Mutating a minibinder against a YbaB/EbfC family protein

The target was a nucleoid-associated protein of the YbaB/EbfC family, from the Patescibacteria group.

Target sequence: MKGLGDLQKMQQQAQQMQRALQDEEVVVDRPETGVRVVLRGDQQVKEVVIDGILENRVADAINEAVKKTQELAARKFIEMSQQDQG

Starting binder sequence: MSEEERKKIESIVERVRKILLKIFGGFPVPLYMQEAMLKLIEKNAKSVEEAREYLKELYEAMRKLAEQMAEGGSYSIEVFDAYKEELLKEIEN

In silico complex, binder last:
């Protein structure tokens, strides 16, 4: 290992991997209900279409909710760590 | 390096690993990268002081990745900030 140089290369590789994941898309199309959703590879909702109408407000609300689950989980981990120590 | 010093490095690395798991649970890219970095640090540090220097570089790398993820919208930076003080304390002490 070349010390800090190897860590810096790993950091750059991780940032590239994360950016590449953000640039990927997954599409789910359900014509029987008129719903189409597009998610980025990092699970952010990029697009929601209902009956052919783009519904950005739905996508925004879902993304906000997902962030709130991250904060909820972090809070639960803190509570569990205190119980394990106690 | 003495066996006692090696065990201290392993203990610091393990405590840092546990905090990072709380910060990045559910996010495969940072989890993979932090484990790779922690293994390299534990394998190659020649003293506790050198291990702490490498862990400071790891901290900056993880902070930058968390900021990138937050800027991209997939991660709440408040999660990183909730554990920041605990993480830095383990690295610096």
């Amino acid at each position: 290992m070349k010390g800090l140089g190897d860590l810096q290369k790993m950091q750059q590789q991780a940032q590239q991997m994360q950016r590449a994941l953000q640039d990927e898309e997954v599409v789910v199309d359900r014509p029987e209900t008129g719903v189409r959703v597009v998610l980025r590879g990092d699970q952010q909702v990029k697009e929601v279409v209902i009956d052919g109408i783009l519904e950005n407000r739905v996508a925004d609300a879902i993304n906000e909710a997902v962030k709130k689950t991250q904060e909820l989980a972090a809070r639960k981990f803190i509570e569990m760590s205190q119980q394990d120590q106690g | 390096m003495s066996e006692e010093e090696r065990k201290k490095i392993e203990s610091i690395v393990e405590r840092v690993r546990k905090i990072l798991l709380k910060i990045f649970g559910g996010f495969p890219v940072p989890l993979y990268m932090q484990e790779a970095m922690l293994k390299l640090i534990e394998k190659n540090a020649k003293s506790v002081e050198e291990a702490r220097e490498y862990l400071k570089e790891l901290y900056e790398a993880m902070r930058k990745l968390a900021e990138q993820m937050a800027e991209g919208g997939s991660y709440s930076i408040e999660v990183f900030d909730a554990y920041k003080e605990e993480l830095l304390k383990e690295i610096e002490n």

Every structure and effect described here came from computational prediction, not from measurement.

Round 1. The binder loop mutation Phe27Tyr scored below the starting design, which remained the working design. Phe27 had rested against the target's Gln70, whereas the tyrosine variant could not be placed reliably. Tyrosine adds only a hydroxyl, so this spot may have had little room for a polar tip.

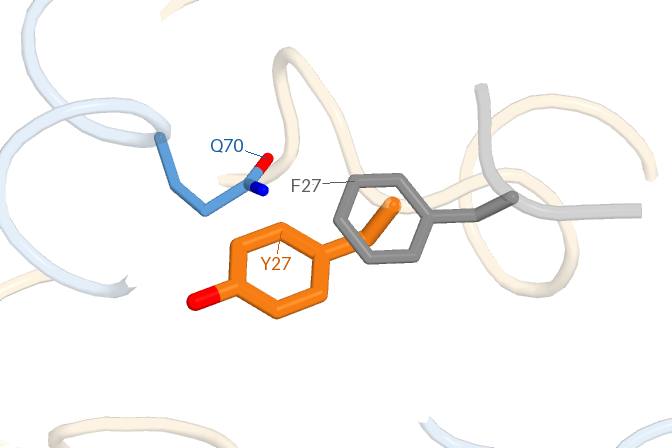
Phe27Tyr beside the target's Gln70, with the old side chain in gray, the new one in orange and target residues in blue. In every panel, a dashed line is a polar contact in that particular model; the text follows the consensus of the predictions, so the two can differ.

Round 2. Val29Ser and Ala36Leu, in the binder's helix 2, were predicted to be very damaging. Val29 had covered the target's Ala14 and Met17, and Ala36 its Met10; afterwards no dependable arrangement emerged. Serine removes nonpolar surface and leucine adds bulk, so either could have spoiled the fit.

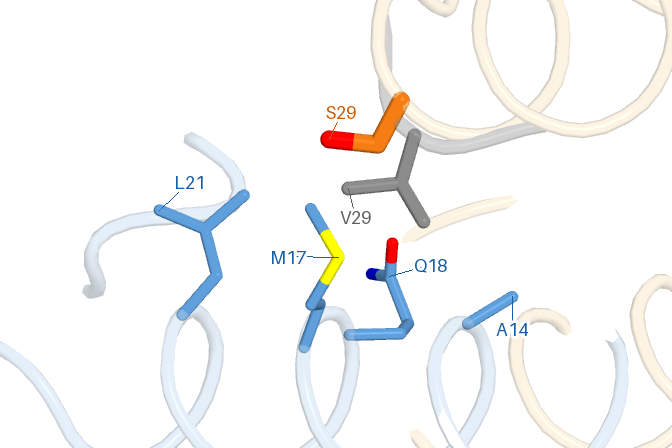
Val29Ser, laid onto the earlier pose, near the target's Ala14, Met17, Gln18 and Leu21.

Round 3. With Met33Gln, Ala61Gln and Ser76Val, computed binding went down sharply. Met33 had touched the target's Met10 and Ala14, Ala61 its Gln11, and Ser76 had hydrogen-bonded to its Gln70 and Glu71. Valine lacks the hydroxyl that suited Glu71, but the variant's placement was uncertain and no single mutation could be blamed.

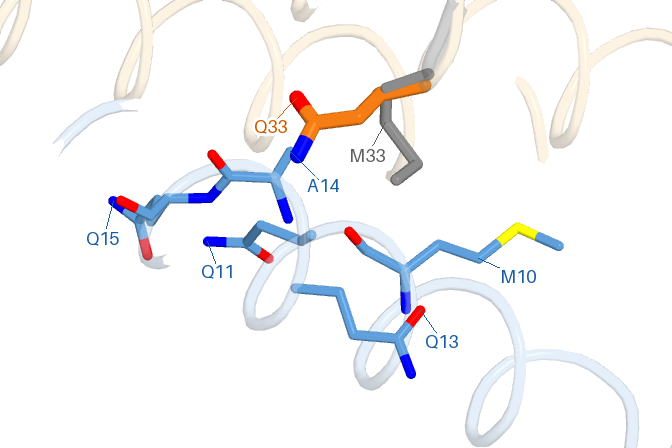
Met33Gln, laid onto the earlier pose, near the target's Met10, Gln11 and Ala14.

Round 4. Lys22Arg, in helix 1, was predicted to be advantageous and entered the working design. Lysine had leaned on the target's Phe77 and hydrogen-bonded to its Ser81. Arginine only grazed both, so local contacts did not explain the gain. Elsewhere, the binder's Tyr54 picked up the target's Met1, which may have contributed.

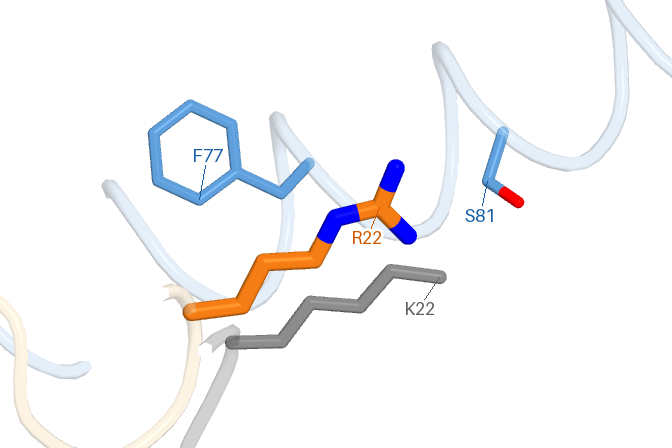
Lys22Arg beside the target's Phe77 and Ser81.

Round 5. Leu65Asn and Gly72Ala, in helix 3, scored far below the working design. Leu65 had nestled among the target's Ala14, Gln15 and Gln18, while the backbone of Gly72 hydrogen-bonded to its Arg40. The variant had no reliable placement. Asparagine may have given up nonpolar packing, or alanine may have resisted a backbone shape that glycine allowed.

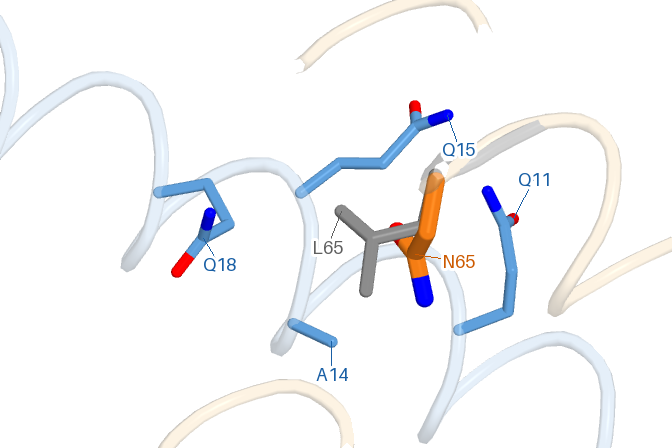
Leu65Asn among the target's Gln11, Ala14, Gln15 and Gln18.

Round 6. Met33Ala with Lys64Leu sent computed binding up, and both were kept. Ala33 gave up the target's Met10 and only brushed its Ala14, while binder position 64 stayed at the fringe of the target's Gln11 and Gln15. No new contact explained the improvement, though alanine's strong preference for helices may have mattered.

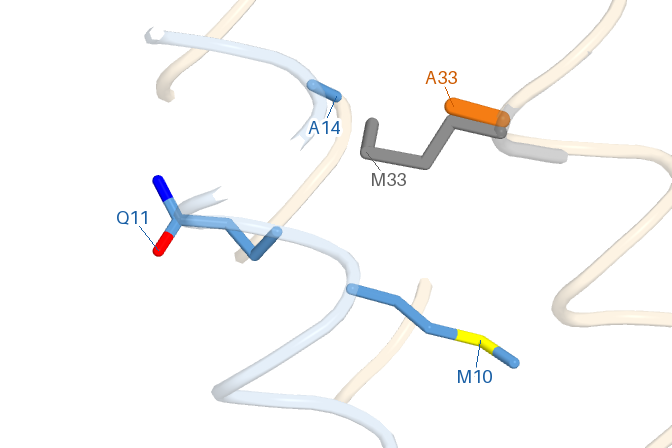
Met33Ala near the target's Met10, Gln11 and Ala14.

Round 7. Met69Phe, in helix 3, was expected to hurt badly. Methionine had lain against the target's Gln18, but with phenylalanine the complex became uncertain. A rigid ring probably could not follow the contour that a flexible chain had fitted.

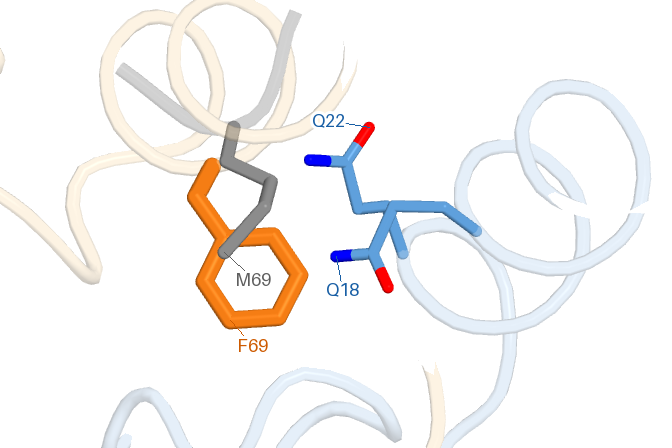
Met69Phe beside the target's Gln18 and Gln22.

Round 8. Ala33Pro, Leu64Val and Ser74Asp together scored far below the working design. The first two positions had made only glancing contacts, whereas the loop residue Ser74 touched the target's Asp42 and Gln44 and bonded through its backbone to the target's Gln70. No trustworthy pose remained. Aspartate could have repelled Asp42, but proline and valine also suit helices poorly.

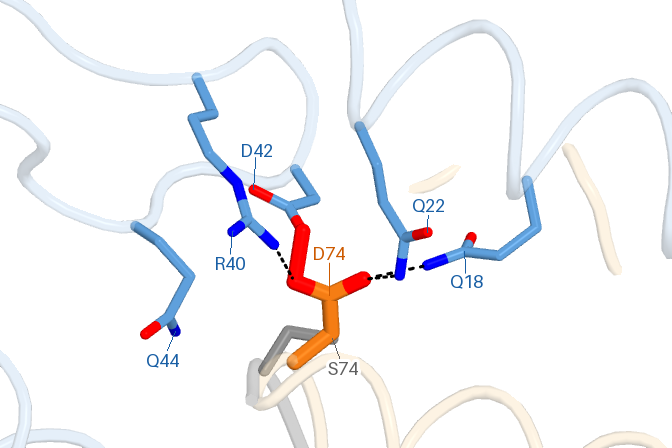
Ser74Asp near the target's Arg40, Asp42 and Gln44.

Round 9. Tyr75Lys, in the same loop, was predicted to be severely damaging. Tyrosine had merely skimmed the target's Lys67 and Gln70, too little to explain why the variant lost a reliable placement. Perhaps the ring supported the loop, or the new positive charge was unwelcome near Lys67.

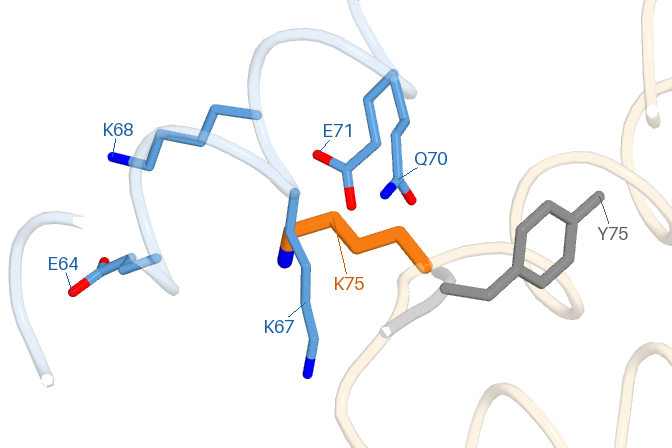
Tyr75Lys, laid onto the earlier pose, near the target's Lys67, Gln70 and Glu71.

Round 10. Computed binding went down with Leu65Gln. Glutamine still reached the target's Ala14 but no longer fitted against its Gln15 and Gln18. Even polar target residues offer carbon-rich stretches of side chain, and leucine probably covered these better.

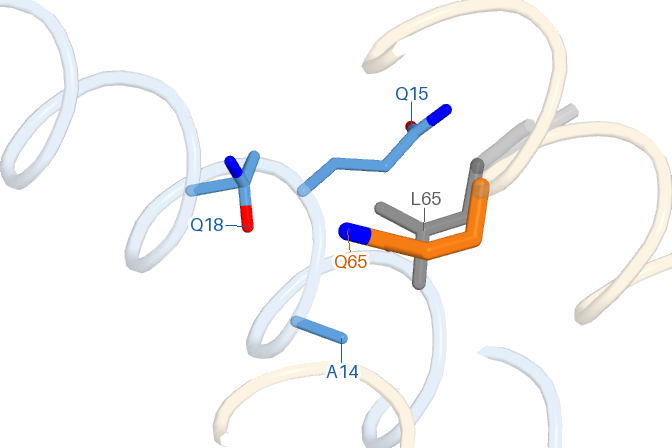
Leu65Gln among the target's Ala14, Gln15 and Gln18.

Round 11. Leu40Ile, in helix 2, scored above the working design and was carried forward. The side chain's contacts shifted from the target's Met1 and Met10 to its Asp6 and Leu7. The binder's Tyr32 also gained the target's Met10 and Met17, and the binder's Asn44 met the target's Gly3, although the binder's Gln68 lost a hydrogen bond to the target's Gln15. Branching nearer the backbone may have let the whole helix seat better.

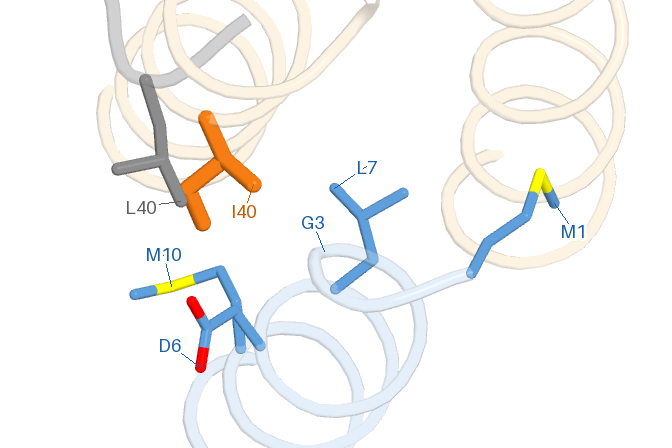
Leu40Ile near the target's Met1, Gly3, Asp6, Leu7 and Met10.

Round 12. Ala36Glu, Leu64Lys and Tyr83Phe were expected to help, and all were retained. Glu36 kept alanine's contact with the target's Met10, and the restored Lys64 stayed peripheral. In helix 4, Phe83 lost tyrosine's hydrogen bond to the backbone of the target's Ala74, but now touched its Phe77 as well as Ala74 and Ile78. A plain ring plausibly suited this hydrophobic patch, though its effect was not isolated.

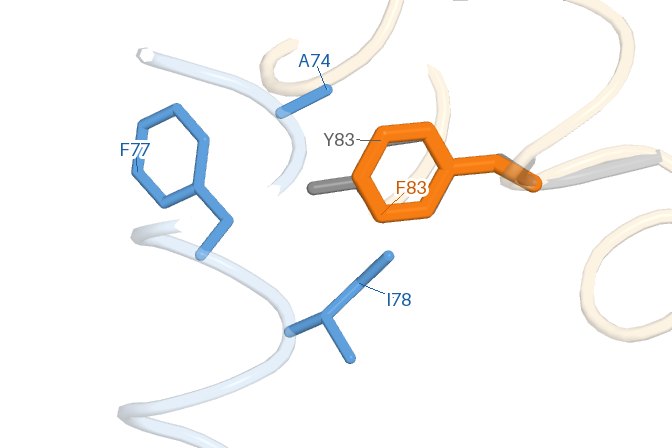
Tyr83Phe against the target's Ala74, Phe77 and Ile78.

Round 13. The combination of Tyr32Phe, Tyr75Phe and Val79Ala scored below the working design. Phe32 still covered the target's Met10 and Met17, and Phe75 remained marginal. Ala79 kept the target's Gln70 but lost its Glu71 and Ala74. That loss was a plausible cause, evidently not offset by a new contact between the binder's Gln68 and the target's Gln18.

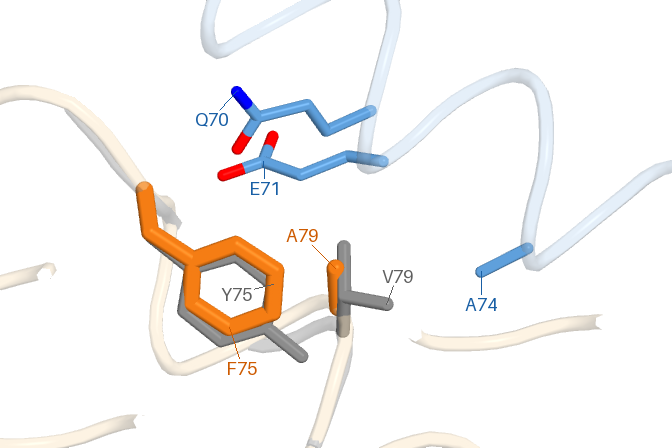
Val79Ala and Tyr75Phe near the target's Gln70, Glu71 and Ala74.

Round 14. Arg22Ile, Glu36Gly and Leu65Phe drove computed binding far down. Arg22 had by now settled against the target's Phe77, and isoleucine did likewise. Phe65 kept leucine's partners, but Gly36 scarcely reached the target's Met10. The binder's Tyr32 and Gln68 also lost the target's Met17 and Gln15, respectively. The larger ring may have wedged the helices apart, or glycine may have loosened helix 2.

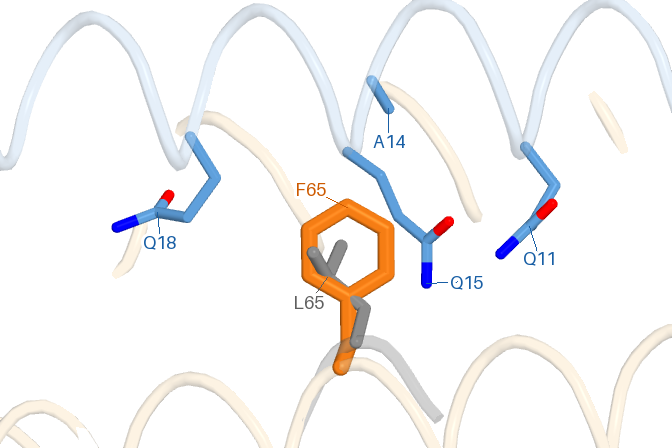
Leu65Phe among the target's Gln11, Ala14, Gln15 and Gln18.

Round 15. Tyr75Phe alone was predicted to be tolerated, scoring about level with the working design, and was not adopted. The ring still grazed the target's Gln70 and now its Lys67, while the binder's Tyr54 lost the target's Leu4. Set beside round 9, this suggested that the hydroxyl was dispensable as long as an uncharged ring remained.

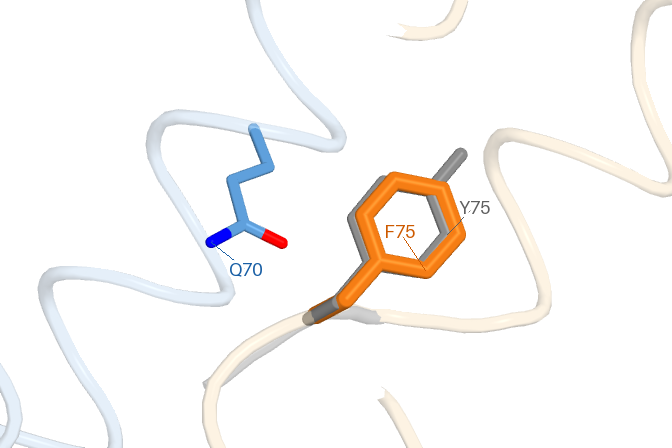
Tyr75Phe beside the target's Gln70.

Round 16. Arg22Phe was expected to hurt. Both side chains lay against the target's Phe77, so the contacts left the decline unexplained. Pairing aromatic rings brought no predicted benefit here, perhaps because the position favored a long, flexible, charged residue.

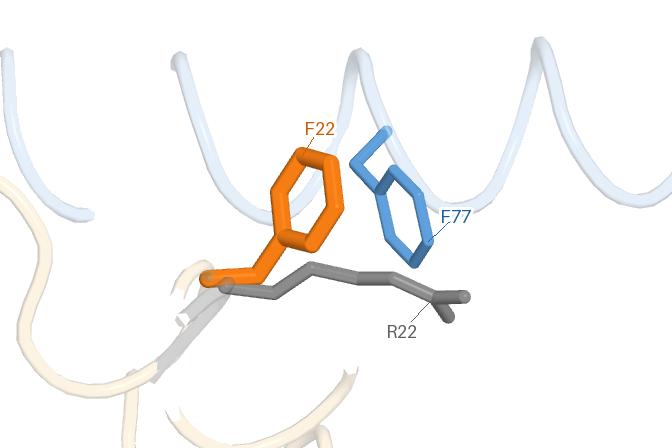
Arg22Phe beside the target's Phe77.

Round 17. With Val79Ala alone, computed binding went down steeply. Alanine again held only the target's Gln70, releasing its Glu71 and Ala74, which suggested that valine's branches filled an important space. The contacts did not show why the same mutation cost less in the combination of round 13.

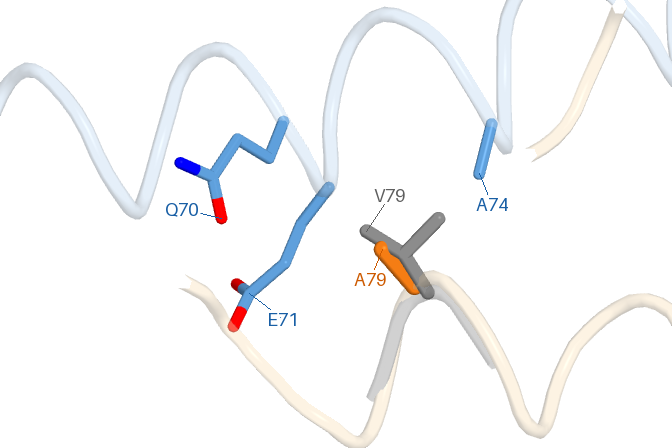
Val79Ala near the target's Gln70, Glu71 and Ala74.

The best design was the one from round 12, which scored far above the start and had a confidently predicted interface. It carried Lys22Arg, Met33Ala, Ala36Glu, Leu40Ile and Tyr83Phe.

Final sequence: MSEEERKKIESIVERVRKILLRIFGGFPVPLYAQEEMLKIIEKNAKSVEEAREYLKELYEAMRKLAEQMAEGGSYSIEVFDAFKEELLKEIEN

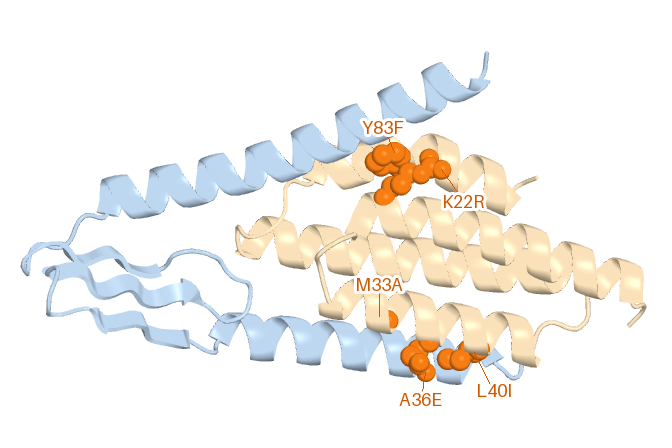
The final complex, with the target in pale blue, the binder in pale orange and side chains that differ from the start as orange spheres.

The predictions favored closely fitted, mostly nonpolar side chains against two helical stretches of the target. Along the target's Gly3 to Gln18, the binder did better with isoleucine than leucine at position 40, and with leucine than glutamine at 65. Flexible methionine was preferred at 69, while the binder's Val29, Tyr32, Met37 and Tyr54 added to the modelled surface. Along the target's Gln70 to Ile78, the predictions favored phenylalanine at binder position 27, valine at 79 and arginine at 22. The binder's Ala33, Glu36 and Phe83 were favored only within combinations.

The binder's Gly72, Ser74 and Ser76 supplied modelled hydrogen bonds to the target's Arg40, Gln70 and Glu71. Every combination that altered one scored far lower, and neighboring position 75 favored an aromatic ring over lysine. Overall, the predictions argued against shrinking Val79, adding polarity at 27 or 65, and putting a rigid ring at 22 or 69.